Substitutions in a nanobody against ClpS

The target was the bacterial ATP-dependent Clp protease adapter protein ClpS.

Target sequence: MSSCTSCEVKDQTNTAQLPEWGKRYKVILLNDDVTTMDFVVMILLDVFLKSFDDAVELMFQIHYEGMGIAGVYVKEIAEAKQEQVRQLAAAAGFPLRCTLMQE

Starting nanobody, numbered sequentially along the chain: QVQLVESGGGLVQAGGSLRLSCAASGRISDIIILGWFRQAPGKERDIVAAIFIYLNMTYYADSVKGRFTISRDNAKNTVYLQMNSLKPEDTAVYYCNALREDRAGKSYSYSWGQGTQVTVSS

Structure prediction before any mutation:
């Protein structure tokens, strides 16, 4: 293993995810008939850190168009966001679905 | 249409308290979120606190957690913001806001009050 002064730093302990590093995944929220609109806004604020206006706009897109992209992240982060959504929805008793799609 | 009228702003010393009120009238059905926003000089308007109506939960910006409390009195159609332990950084115009769904138009609308000034001096 070697380092390059004009390249990214490489370290065996830090390279476990390098082959997947550049790949990004859309985190998609799907509309359903049970999950309330204000819950979707809460998710967009707390998990995806949207501004209030962006969260509301995206919530209405999901509601009326059936889905919306909540964010785009590298795989590990996208999976963490998906799991956060699943846990919050389950705790609130909502069937909100969150899927990943490679960009 | 929803009309929102704020009151309760003023000048207060740091560490003090104020309670803002927002009386709502008109078409208040289908409100999804009731909240307070503020705009400090030279900054964008930003959320302070909100009540998520269907979820029956409250939301607070990190900068005000533990110091501010939002509540409502449904009989009076009034939302309150109790502001404790005020800091100079809380100086802003505070706006009441209601978000409504327009189901017929598959759209949404905001209603804003005219704002009330809160000034916190050292």

Every structure and binding outcome described here was computed rather than measured.

The first candidate was K106Y/S107W, in CDR3. Binder K106 had rested against target Y64, while S107 had grazed target F60 and Y64. The predicted consequence for complex formation was a large loss against the starting baseline. No reliable pose emerged, so crowding by two bulky rings was only a possible explanation.

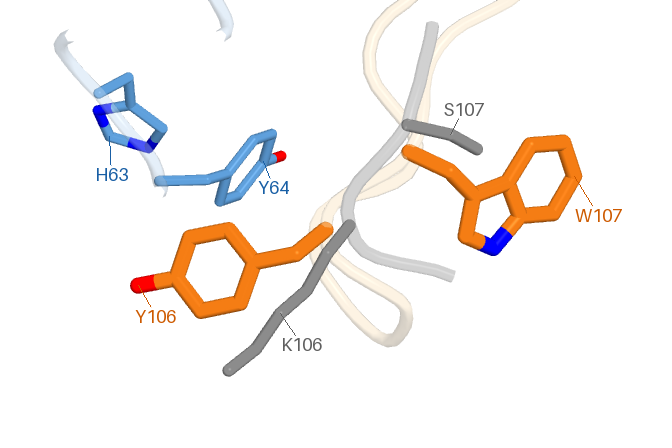
K106Y/S107W laid onto the earlier pose near target H63 and Y64, with old side chains gray, new ones orange and target residues blue. Each close-up shows one of several predicted models, with close polar atoms joined by dashes; some don't hold up in repeat predictions, and the text doesn't count them.

In I33T/M57F, binder I33 had touched target V41 and F52, whereas M57 had no steady partner. All told, the variant was predicted to bind more weakly. F57 reached target M42, but T33 only brushed target F52, and binder I53 lost its backbone hydrogen bond to target D38. Threonine probably covered the hydrophobic patch less well than isoleucine.

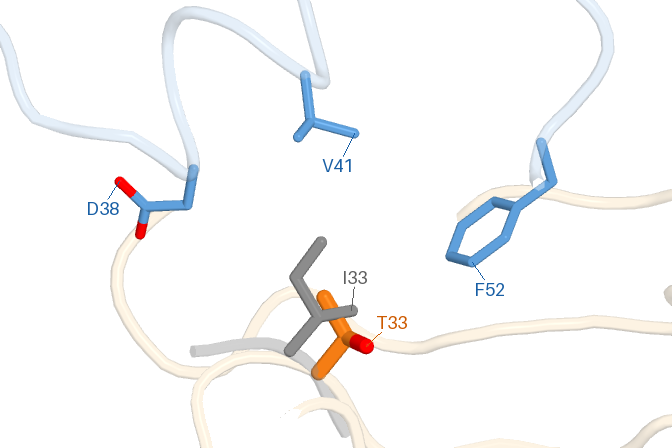
I33T with target D38, V41 and F52.

L55P/R103T replaced a leucine that had contacted target D38, F39 and F94, with a backbone hydrogen bond to D38, and an arginine that had skimmed target Y64. The expected effect on affinity was strongly detrimental. The complex could not be modelled with confidence. Proline lacks a backbone NH, so it may have broken the bond to D38.

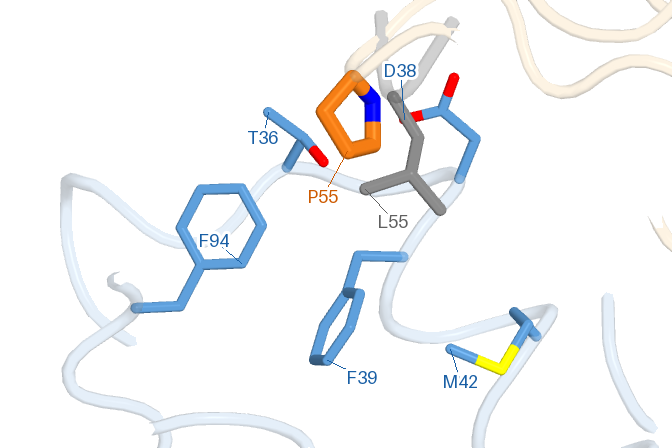
L55P with target T36, D38, F39, M42 and F94.

Y59P/Y108R exchanged two tyrosines: Y59 had lain against target L45, and Y108 against target V56, E57 and F60. The computed result was a large loss in complex formation. No dependable pose was found. Proline may have distorted the strand at the end of CDR2, but this pair could not separate the two effects.

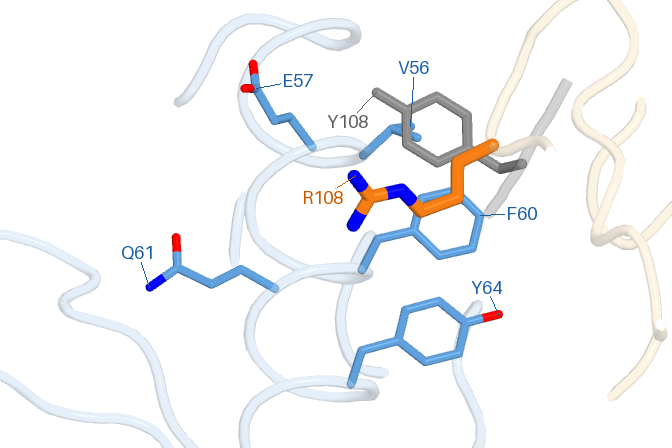
Y108R with target V56, E57, F60, Q61 and Y64.

Next came L99Y/Y110I. Binder L99 had touched target V56 and F60, while Y110 had touched target F52 and hydrogen-bonded to target D53. Overall, the variant was predicted to bind about as well as the baseline, which was kept. Y99 met target F52 and V56, and I110 had no lasting contact. Either Y110 was dispensable or new packing around target F52 made up for it.

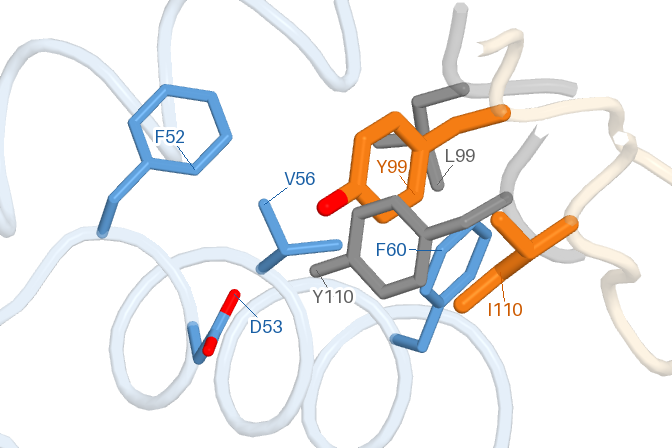
L99Y/Y110I with target F52, D53, V56 and F60.

In Y54S/E101Y, binder Y54 had leaned on target T36 and D38, with a backbone hydrogen bond to D38. E101 had touched target M37 and F60 and hydrogen-bonded to target Y64. The predicted effect on affinity was beneficial, and this candidate became the baseline. S54 kept the backbone bond and added hydrogen bonds to target T36 and D38. Y101 lay against target M37, F60 and H63, hydrogen-bonding to the histidine. A small hydroxyl plausibly suited the polar site and a ring the largely aromatic one, though neither was tested alone.

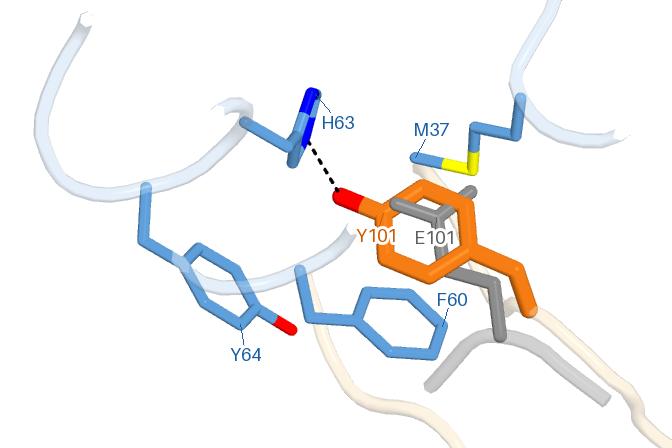
E101Y with target M37, F60, H63 and Y64.

F52L/Y108R followed. In the new baseline, binder F52 had contacted target D38, M42 and L45, and Y108 had contacted target F60 and Y64. The modelled consequence for complex formation was a gain, and both substitutions were carried forward. L52 retained target D38 and M42, while R108 stayed on target F60 and formed a salt bridge with target E57. Charge pairing may have helped, as may new contacts from binder L55 and M57 to target M42. This also cast suspicion on Y59P in the earlier pairing with Y108R.

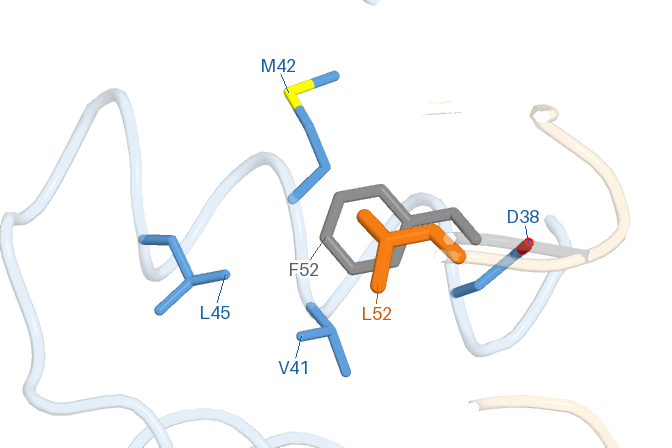
Binder F52L with target D38, V41, M42 and L45.

Y59R/Y101I removed one ring from target L45 and F52, and another from target M37, F60, H63 and Y64. All told, the variant was expected to bind more weakly than the baseline. R59 kept target L45 and formed a salt bridge with target D46, but I101 reached only target M37 and F60. The new charge pair apparently could not offset the lost aromatic contacts and tyrosine hydrogen bond.

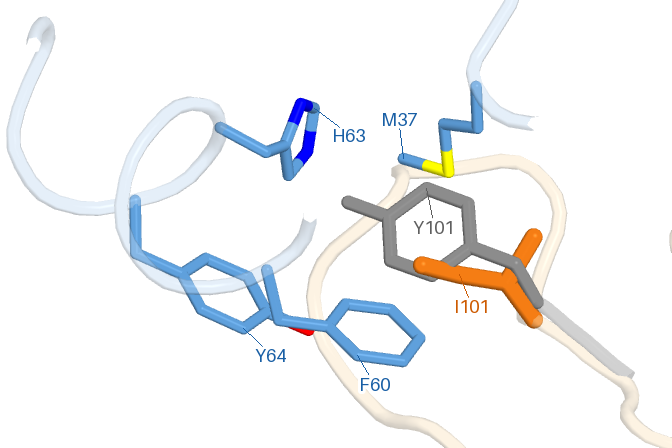
Y101I with target M37, F60, H63 and Y64.

In M57I/Y59N, binder M57 had rested on target M42, and Y59 on target L45 and F52. The computed effect on affinity was severely detrimental. There was no trustworthy pose to inspect, but a short, polar asparagine was probably a poor replacement for a ring on that hydrophobic surface.

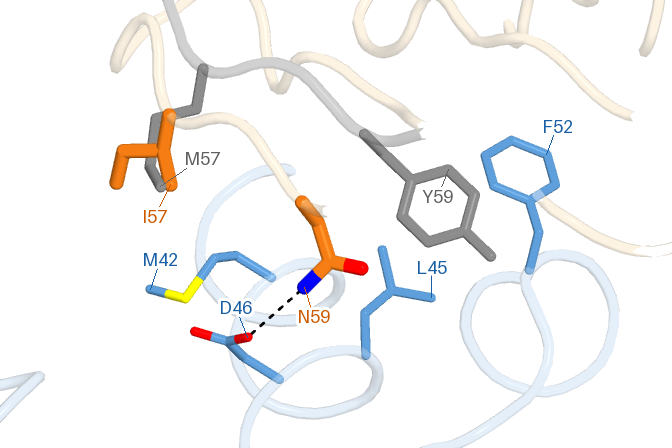
M57I/Y59N with target M42, L45, D46 and F52.

L52F/S54L changed a leucine that had touched target D38 and M42, and the serine that had hydrogen-bonded to target T36 and D38. For complex formation, the prediction was a large loss. The restored phenylalanine added contacts with target V41 and F52, while L54 kept the backbone bond but could make no side-chain hydrogen bonds. Losing the hydroxyl was a likely cause, although the reversion at binder position 52 may have contributed.

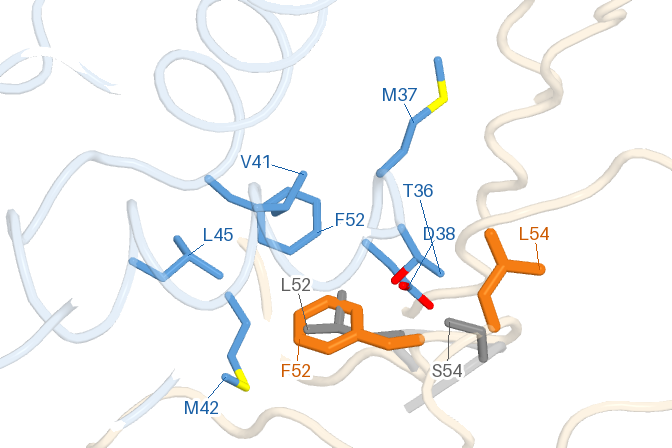
L52F/S54L with target T36, M37, D38, V41, M42, L45 and F52.

Before L55E/Y59V, binder L55 had sat against target D38, F39 and M42, and Y59 against target L45 and F52. Taken together, the substitutions were predicted to weaken binding greatly. No convincing pose resulted. Glutamate may have been repelled by target D38, and valine may have been too short to stand in for tyrosine.

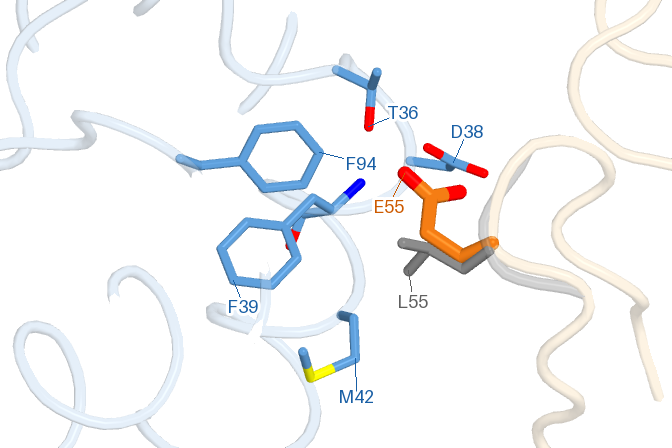
L55E laid onto the earlier pose, with target T36, D38, F39, M42 and F94.

Y101A/S107P altered the tyrosine spanning target M37, F60, H63 and Y64, and a serine in glancing contact with target Y64. The expected effect on affinity was highly detrimental. A101 touched only target M37, P107 had no steady partner, and binder R108 lost its salt bridge. Removing the ring probably left the aromatic patch uncovered, and proline may have shifted the neighbouring arginine.

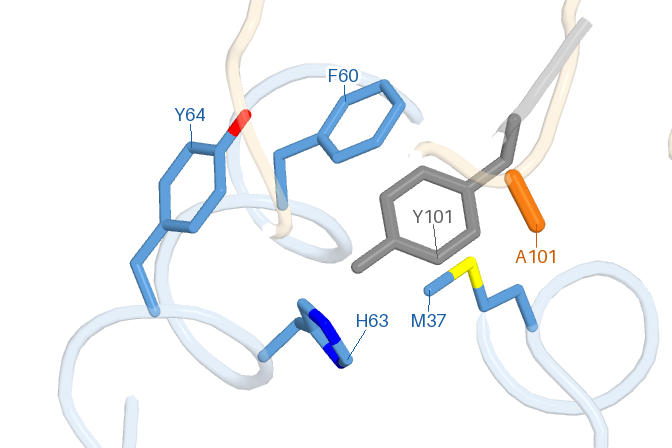
Y101A with target M37, F60, H63 and Y64.

In I53G/Y101D, the backbone of binder I53 had hydrogen-bonded to target D38, and Y101 had covered the patch around target F60 and H63. The modelled consequence was a large loss in complex formation. G53 scarcely reached target D38, binder S54 lost its bond to target T36, and D101 retained only target M37. Glycine may have loosened CDR2, while a short, charged aspartate seemed ill suited to the aromatic patch.

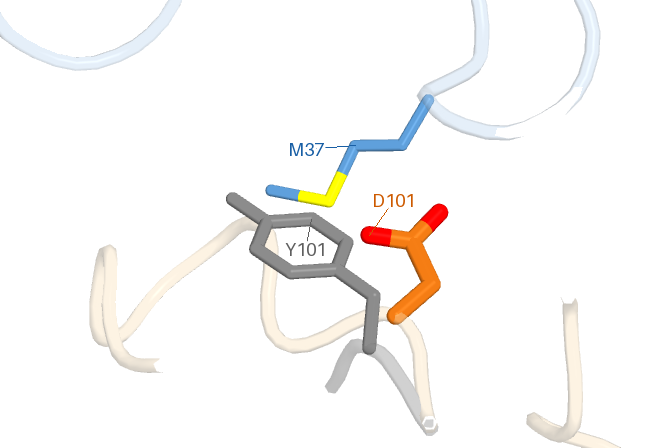
Y101D beside target M37, with the old binder laid onto the new pose.

I32V/I33E changed CDR1, where I32 had touched target M37, and I33 target V41 and F52. All told, the variant was predicted to bind far more weakly. Its placement on the target was uncertain. As with I33T, the result suggested that position 33 needed a hydrophobic side chain, since burying a charge against nonpolar residues is costly.

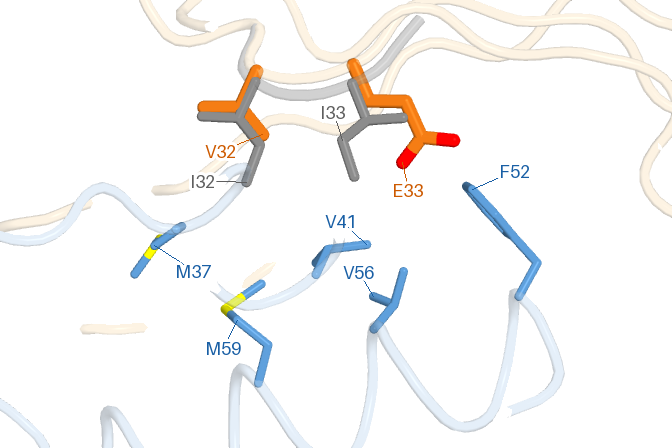
I32V/I33E laid onto the earlier pose, with target M37, V41, F52, V56 and M59.

In I31T/Y110N, binder I31 had made no steady contact, and Y110 had hydrogen-bonded to target E57 in this baseline. The predicted effect on affinity was beneficial, and both substitutions joined the baseline. Neither new residue engaged the target consistently, although binder L99 regained contact with target V56. The contacts did not clearly explain the gain.

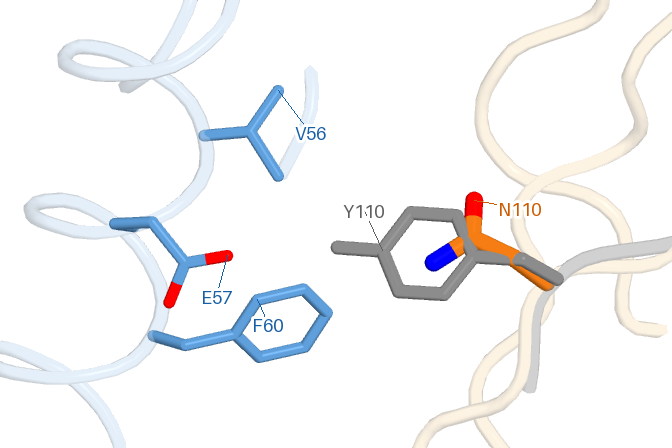
Y110N with target V56, E57 and F60.

L52V/L55W replaced two leucines that had both touched target D38 and M42. L55 had also contacted target F39 and bonded to D38 through its backbone. The computed consequence for complex formation was a large loss. V52 kept only target D38. W55 reached target A92 and F94, yet the backbone bonds from binder positions 53 and 55 to D38 disappeared, as did the bond from S54 to target T36. The altered side-chain sizes may have pushed the loop out of hydrogen-bonding position.

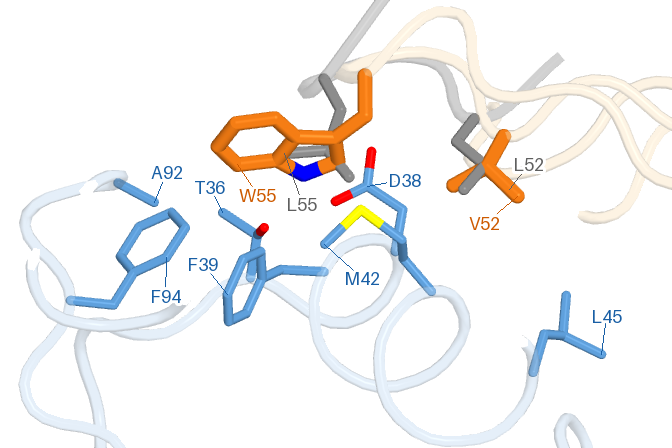
L52V/L55W with target T36, D38, F39, M42, L45, A92 and F94.

The best design overall carried I31T/F52L/Y54S/E101Y/Y108R/Y110N. It had a confidently modelled interface and was predicted to bind far better than the starting nanobody.

Final sequence: QVQLVESGGGLVQAGGSLRLSCAASGRISDTIILGWFRQAPGKERDIVAAILISLNMTYYADSVKGRFTISRDNAKNTVYLQMNSLKPEDTAVYYCNALRYDRAGKSRSNSWGQGTQVTVSS

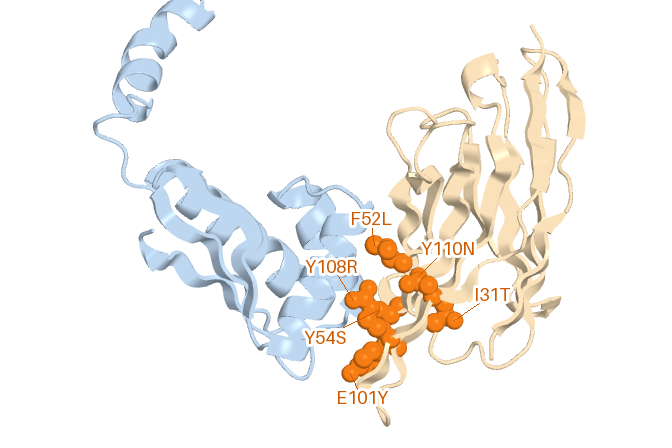
The whole final complex, with the target pale blue, the binder pale orange and side chains that differ from the start as orange spheres.

Because substitutions came in pairs, the preferences at single positions remained inferences. At target T36 and D38, the predictions favored a CDR2 hydrogen-bond network, built from the backbone of binder residues 53 to 55 and a small hydroxyl side chain at 54. Medium-sized leucines at binder 52 and 55 flanked it and, with M57, covered target M42. Over target V41, L45 and F52, they favored hydrophobic cover from binder I33 and Y59, supported by F37, I47 and A50.

In CDR3, the predictions favored tyrosine at 101, spanning target M37, F60, H63 and Y64, and arginine at 108, pairing with target E57. Binder L99 covered target V56 and F60, while position 110 needed no ring. The changes to avoid, by the same predictions, were polar or charged residues at binder 33, a bulky side chain at 54, proline, acid or a large ring at 55, and loss of the tyrosines at 59 and 101. Candidates that gained packing while giving up hydrogen bonds to target T36 or D38 were consistently predicted to bind more weakly.